User: The target is the tautomerase cis-CaaD-like domain-containing protein from Marinomonas.

Target sequence: MSLLAHETKHWPLMLAIAKGKPTMEQHVESLTHWDNWFADEKPIHVIRFFDDADSLHPPSGAGKVTKTWMSEGANNKFRTFIKHMMIVVPEDQYERMKNMSVTKVFGIPGGIFPSTDDAFEWLAQQPDTDAFDHDDAWRNGIQETIRAHLAEEQPK

Starting nanobody: QVQLVESGGGLVQPGGSLRLSCAASGFTFSSYYMTWVRQAPGKGPEWIAVIEPGGEDDRTDSTKGRFTISRDNAKNTLYLQMTSLKPEDTALYYCAKDEVLGGLLFNEYRGPGTQVTVSS

The two are predicted to dock like this:
Amino acid sequence: MSLLAHETKHWPLMLAIAKGKPTMEQHVESLTHWDNWFADEKPIHVIRFFDDADSLHPPSGAGKVTKTWMSEGANNKFRTFIKHMMIVVPEDQYERMKNMSVTKVFGIPGGIFPSTDDAFEWLAQQPDTDAFDHDDAWRNGIQETIRAHLAEEQPK
Amino acid sequence: QVQLVESGGGLVQPGGSLRLSCAASGFTFSSYYMTWVRQAPGKGPEWIAVIEPGGEDDRTDSTKGRFTISRDNAKNTLYLQMTSLKPEDTALYYCAKDEVLGGLLFNEYRGPGTQVTVSS
């Protein structure tokens, strides 16, 4: 089964956690989570974690749904409320993706990383990160949250 | 190197038709989502139509029934057939190579665009 989980317990760091190819139902539900994240109209930071190559493959029609959602207001909310977007990809996907630009795509600071540790190191060097402790306990808590979600699903 | 080169724009009267082309190179064209986007003077970019690797497409409401996106994977070419053109369609039209990363578009590359001007 595929996983597309959304976690807010580390606010203002929001987590989207994917394993296996998502269904259209999971994709549509994920857009409502993003809308909820923007509803408070407060700055957030986002980690999008992709556990395997299949998780990078959207269901048929997801592009159309996402483009409509973006054009109806979400594109502006990305630029307004998201301070940093860190996209963590599987190590075997990193070489083909490492030169992609979060800034060109979304208009916000960010990067593509082969691990959460690399993402944390990058984030610690960025402005506007005073909300976070950046120490090992903070990092380990986030990594434990990701591991807990991943342990609940197994792909077919 | 990824390259996208648009053509087929020009001056056309209201009610007219144009067919835009986008020649692609430097990547496996058949594996990617492709999008037509337009940008009118003083406005932000607006997606027009998107087509999946397998050929499934959709388009924004303002062009529904008038514009058709298609692709020829053997020729590495993306098309936009436009009919019933209106002055409001006047814009720079460009194609974009998209990767839908977890359902969000990851538009890294676009062409320089082709100008469409609809004027009486």

All structures and binding outcomes here are computed, not measured.

Numbering each chain sequentially, the first mutant is G103M in the binder's CDR3. G103 has no reliable contacts, since the starting pose is uncertain. What happens to complex formation?

Model: It is predicted to be disfavoured. M103 cannot be placed reliably either, and the starting design stays as the incumbent, the best so far.

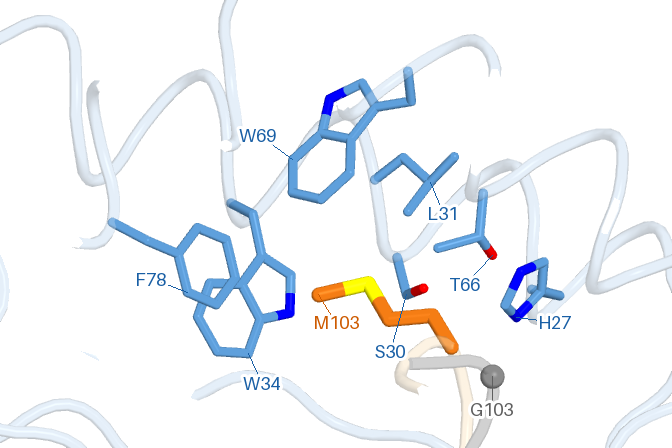
G103M is shown with the old residue in gray, the new in orange and target residues, including H27, W34 and W69, in blue. Only one of the repeated predictions is pictured each time, with dashes for its possible hydrogen bonds; the text follows the consensus of the predictions, so the two can differ.

User: Is F106L, at another CDR3 position with unknown contacts, worse at binding than the incumbent?

Model: Yes, it is predicted to be worse. Leucine keeps the hydrophobic character without the ring, but the pose is too uncertain to supply a reason.

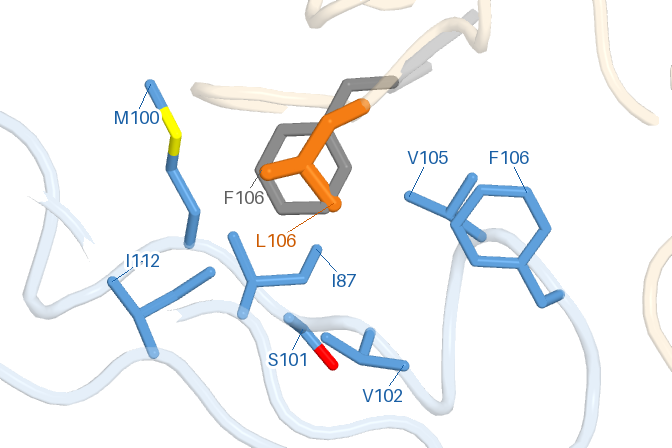
F106L is shown with target I87, M100, V105 and F106.

User: Could G102S/E108D, both in CDR3, boost binding?

Model: No, it is expected to reduce binding. Serine restricts the backbone more than glycine, and aspartate shortens the acid, but no dependable pose links either to the loss.

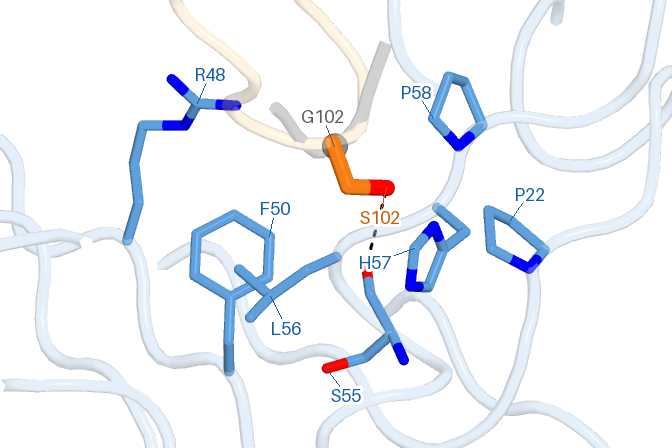
G102S appears with target R48, L56 and P58.

User: Does L101M/G102D, in the same loop, cost us anything?

Model: Yes, some predicted binding is lost. The mutant puts a flexible hydrophobic side chain beside a new charge, and where they sit on the target is unresolved.

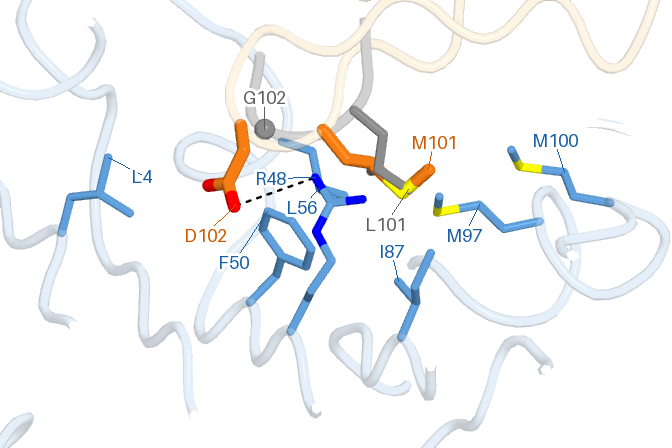
L101M/G102D is drawn with target R48, F50 and I87.

User: Would L104Y, also in CDR3, strengthen the grip?

Model: No, the modelled grip weakens. Tyrosine is larger and more polar than leucine, though without trustworthy contacts neither property can be blamed.

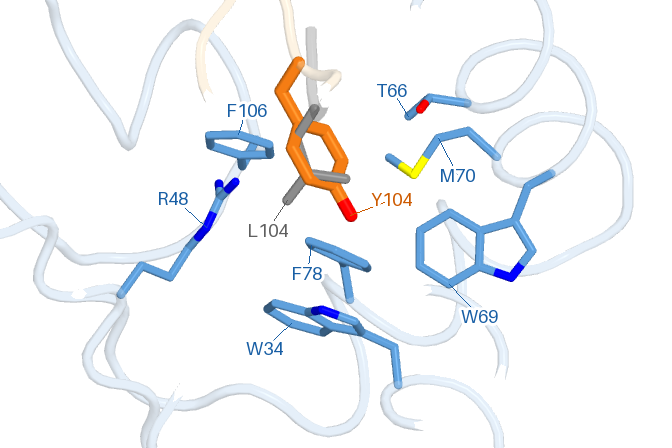
L104Y is shown with target W34, W69 and F78.

User: Is Y33F/T35N in CDR1 favourable or unfavourable?

Model: Unfavourable, by prediction. One swap removes a hydroxyl and the other introduces an amide, and the binder still has no settled position.

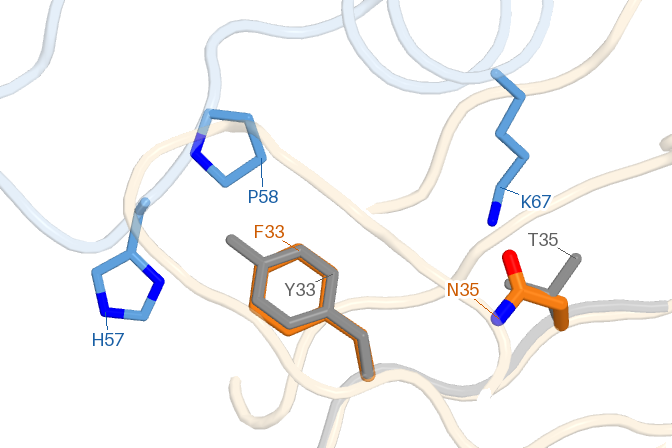
Y33F/T35N appears with target H57, P58 and K67, with the old binder laid onto the new pose.

User: Predict how G55D/E99S/L105R, with the first swap in CDR2 and the others in CDR3, affects complex formation.

Model: Complex formation is predicted to be disfavoured. Each swap alters a charge, and the uncertain pose offers no way to separate their effects.

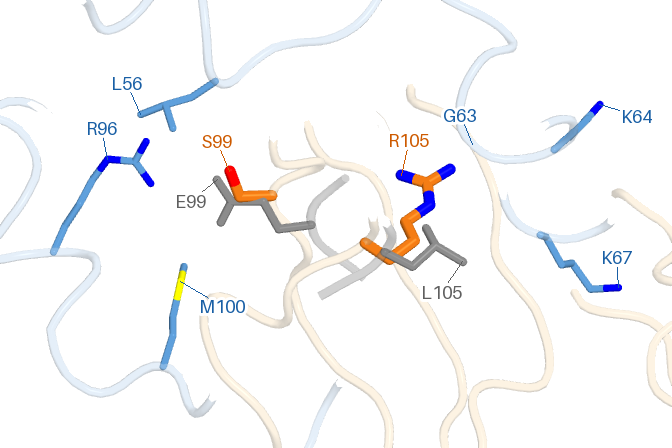
L105R and E99S are drawn with target K64, K67 and M100.

User: Does D98T/V100I/L101F in CDR3 bind worse than the incumbent?

Model: Yes, it is computed to bind worse. Dropping an acid and adding hydrophobic bulk yields no reliable pose, so the cause stays open.

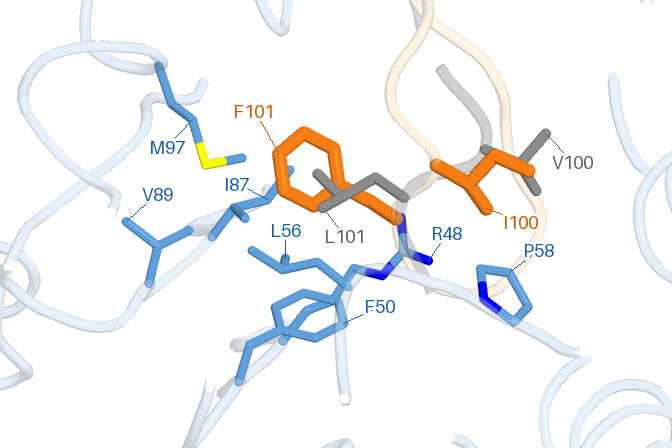
L101F and V100I are shown with target F50, P58 and I87.

User: Could L101I/F106G/E108S boost binding? These CDR3 residues also lack known contacts.

Model: Yes, a large boost is predicted, and this mutant becomes the incumbent. There is now a credible pose. Binder I101 nestles against target F50, I87, M97, M100 and F106, while its backbone hydrogen-bonds to target R48. Binder G106 only grazes target V105 and F106, and binder S108 makes a backbone hydrogen bond with target K104.

Isoleucine plausibly suits that hydrophobic pocket, and losing the ring at binder position 106 may let the loop settle. The swaps arrive together, so none earns the credit alone.

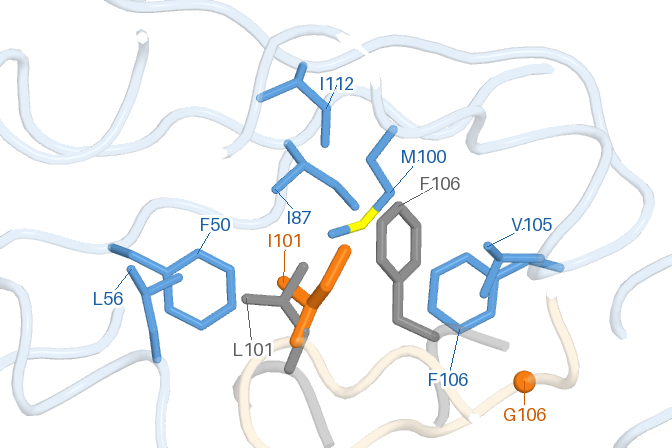
L101I and F106G appear with target F50, I87, M100 and V105.

User: In the new incumbent's CDR3, E99 rests against target M100 and V105, G103 has a backbone hydrogen bond to target T66, and G106 makes only light contact. Does E99M/G103N/G106E cost us anything?

Model: Yes, a great deal of predicted binding. Binder M99 keeps only target M100, N103 hydrogen-bonds to target H27 and S30, and E106 brushes target M70 and V105. Binder Y33 and E56 gain contacts, but I101 loses target M97 and S108 loses its bond to target K104. Replacing both glycines may distort the loop at a cost the new bonds cannot repay.

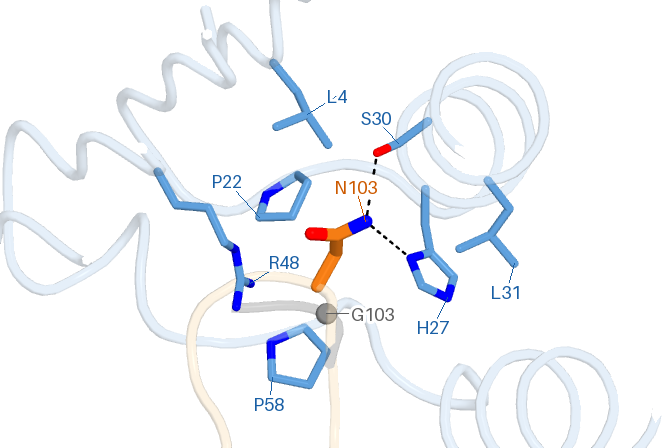
G103N is drawn with target H27, S30 and R48.

User: Would Y33M/I101E strengthen the grip? Y33 in CDR1 just reaches target P58, and I101 occupies the hydrophobic pocket.

Model: No, the predicted grip is far weaker, and the pose becomes uncertain again. Burying a carboxylate among nonpolar residues is the likely problem, although Y33M may contribute.

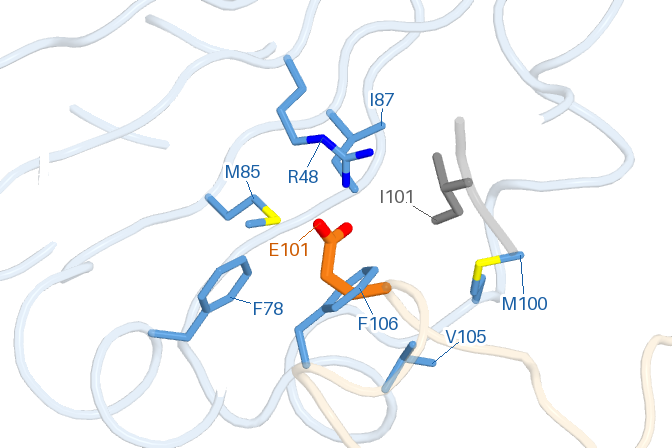
I101E is shown with target R48, I87 and M100, with the mutant laid onto the earlier design's pose.

User: V50 in CDR2 lies against target G63 and K67. Is V50W favourable or unfavourable?

Model: Strongly unfavourable in the prediction. Binder W50 keeps target K67 but loses G63. Elsewhere, binder E99 comes off target M100 and binder L105 off target G63. The indole is probably too large for this spot and displaces neighbouring parts of the interface.

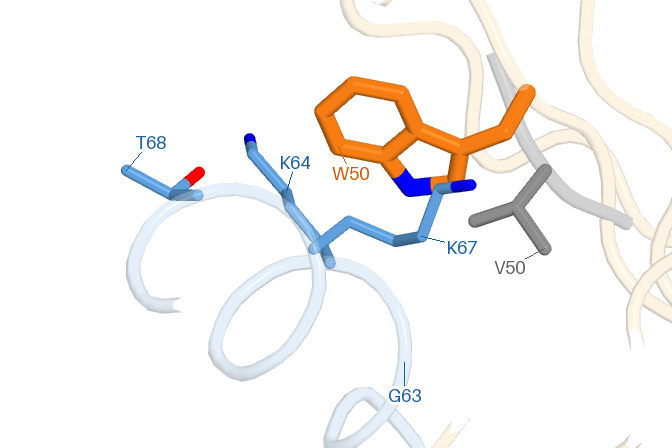
V50W appears with target G63, K64 and K67.

User: E56 in CDR2 only skims target S60. What does E56Y do to complex formation?

Model: Complex formation is predicted to be favoured, and the swap carries forward into a new incumbent. Binder Y56 lies against target G61. Glycine leaves its backbone exposed, which may give the ring a surface that glutamate did not use.

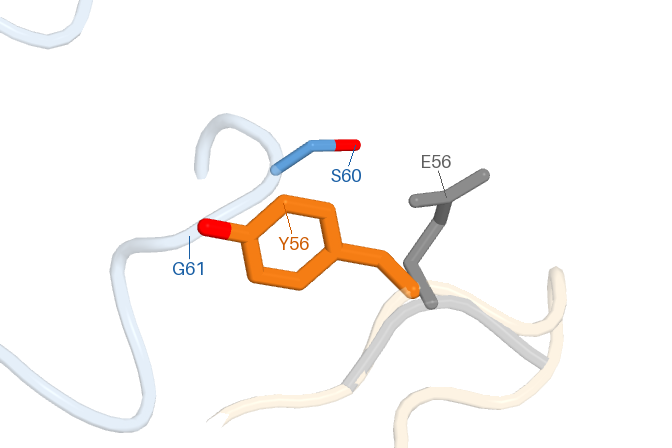
E56Y is drawn with target S60 and G61.

User: Is Y56D/G106F worse than that incumbent, where Y56 contacts target G61 and G106 grazes target V105?

Model: Yes, it is predicted to be far worse. Binder D56 hydrogen-bonds to target S60, and the restored phenylalanine presses against target V105 and F106, so the contacts alone do not explain the drop. Both swaps return to the starting chemistry, an acid at 56 and bulk at 106, and either could be responsible.

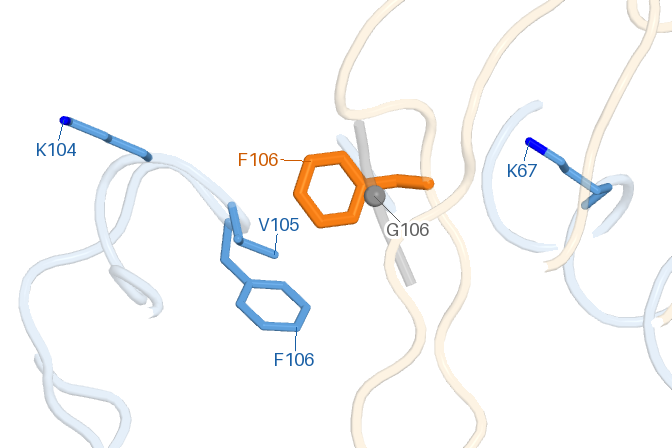
G106F is shown with target K104, V105 and F106.

User: N107 in CDR3 has only glancing contact with target K67, K104 and V105. Could N107I boost binding?

Model: No, binding is expected to stay about level, and the incumbent stands. Isoleucine meets the same residues just as lightly, which suggests this side chain contributes little in this design.

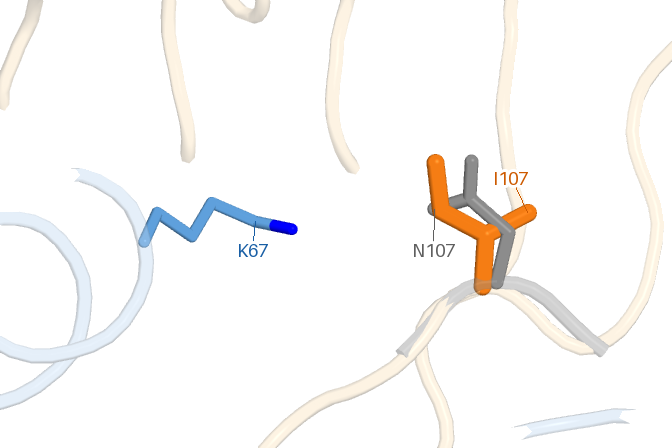
N107I appears with target K67.

User: Does G103Y/N107V cost us anything? Binder G103 now brushes target H27, R48, P58 and T66, and N107 has those same light contacts.

Model: No, predicted binding holds about steady, and the incumbent is kept. Binder Y103 sits against target L4, H27, F50 and P58 and hydrogen-bonds to S30, while binder V107 stays peripheral. There seems to be room for a ring at 103, but its contacts may only offset the loss of glycine's flexibility.

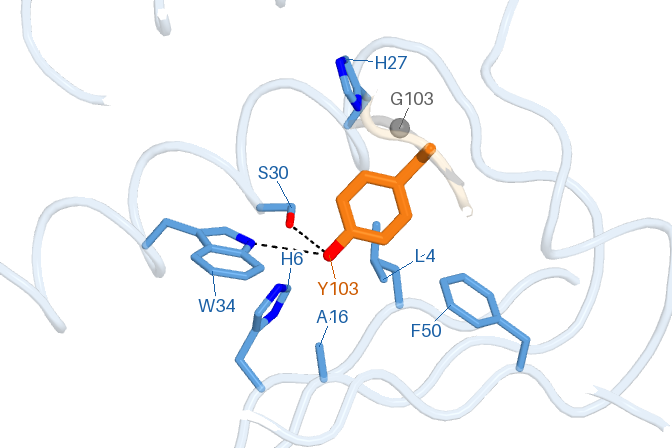
G103Y is drawn with target L4, H27, S30 and F50.

User: Would E52D/Y56A/G103E strengthen the grip? E52 in CDR2 rests on target S60 and hydrogen-bonds to the backbone of G61. Binder Y56 also meets G61, and binder G103 remains loosely engaged.

Model: No, the modelled grip weakens. Binder D52 scarcely reaches target S60 and G61, and A56 has no lasting contact. Binder E103 forms a salt bridge with target R48, a hydrogen bond to W34 and a backbone hydrogen bond to T66. Binder Y33 gains target P58 and binder L104 gains target W69, but I101 loses target F106. Shortening both CDR2 side chains may cost more than the new polar contacts return.

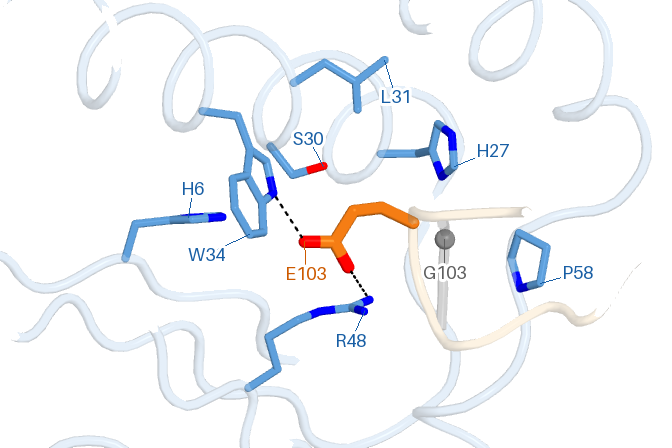
G103E is shown with target H27, W34 and R48.

User: Is Y56R/L105F favourable or unfavourable? Y56 contacts target G61, and L105 in CDR3 contacts target T66.

Model: It is predicted to be favourable and becomes the incumbent. Binder R56 lies along target S60 and G61, binder F105 spans target G63, T66 and K67, and binder Y33 settles against target P58. Both new side chains appear to cover more surface, though their shares of the gain cannot be separated.

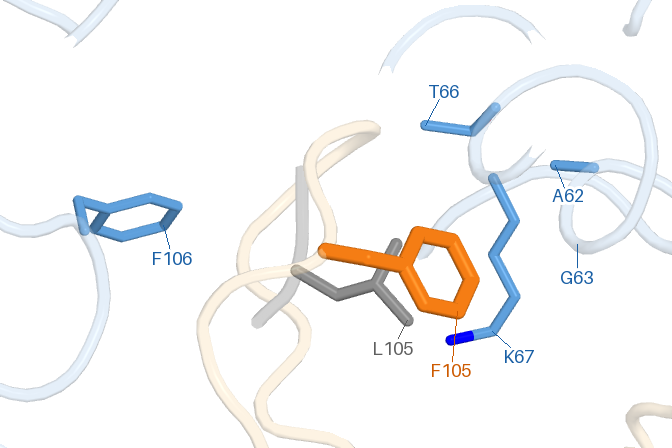
L105F appears with target G63, T66 and K67.

User: Which design is best overall?

Model: The one that differs from the start by E56R/L101I/L105F/F106G/E108S. It is predicted to bind far better than the start, with a confidently modelled interface.

Its sequence: QVQLVESGGGLVQPGGSLRLSCAASGFTFSSYYMTWVRQAPGKGPEWIAVIEPGGRDDRTDSTKGRFTISRDNAKNTLYLQMTSLKPEDTALYYCAKDEVIGGLFGNSYRGPGTQVTVSS

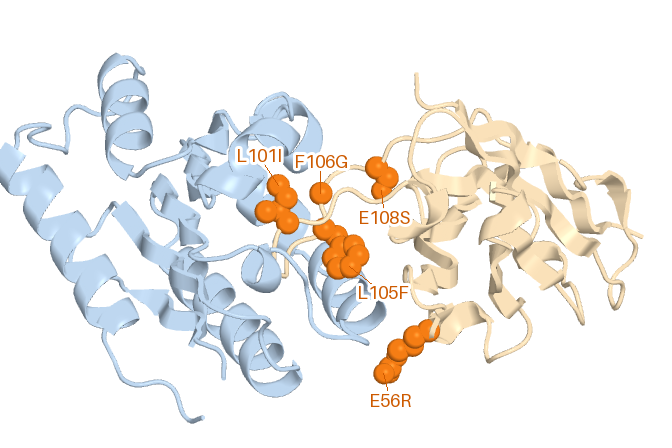
The whole final complex is shown with the target in pale blue, the binder in pale orange and the side chains that differ from the start as orange spheres.

User: What does this target want from a binder?

Model: The predictions favour a hydrophobic CDR3 that fits closely. Binder I101 occupies the pocket of target F50, I87, M97, M100 and F106. Binder L104 lies among target W34, R48, W69, F78 and F106, and the ring of binder F105 covers the target helix at G63, T66 and K67. Hydrogen bonds involving backbone atoms tie binder I101, G102 and N107 to target R48, L56 and the K104–V105 pair, respectively. Glycine at binder position 106 accompanies every improvement, though it is never tested alone.

Around that core, the favoured design pairs acids with lysines: binder D98 with target K67, and framework D61 with target K64. Binder T35, W47 and a compact V50 also meet target K67. The target's S60–G61 loop appears to suit side chains with reach, namely glutamate at binder position 52 and tyrosine or arginine at 56.

The predictions argue against tryptophan at binder position 50 and, less directly, against a charge at 101, bulk at 106 and an acid or a very short side chain at 56. They also give no reason to chase contacts for their own sake: several replacements for binder G103 add interactions, yet no mutant carrying one improves predicted binding.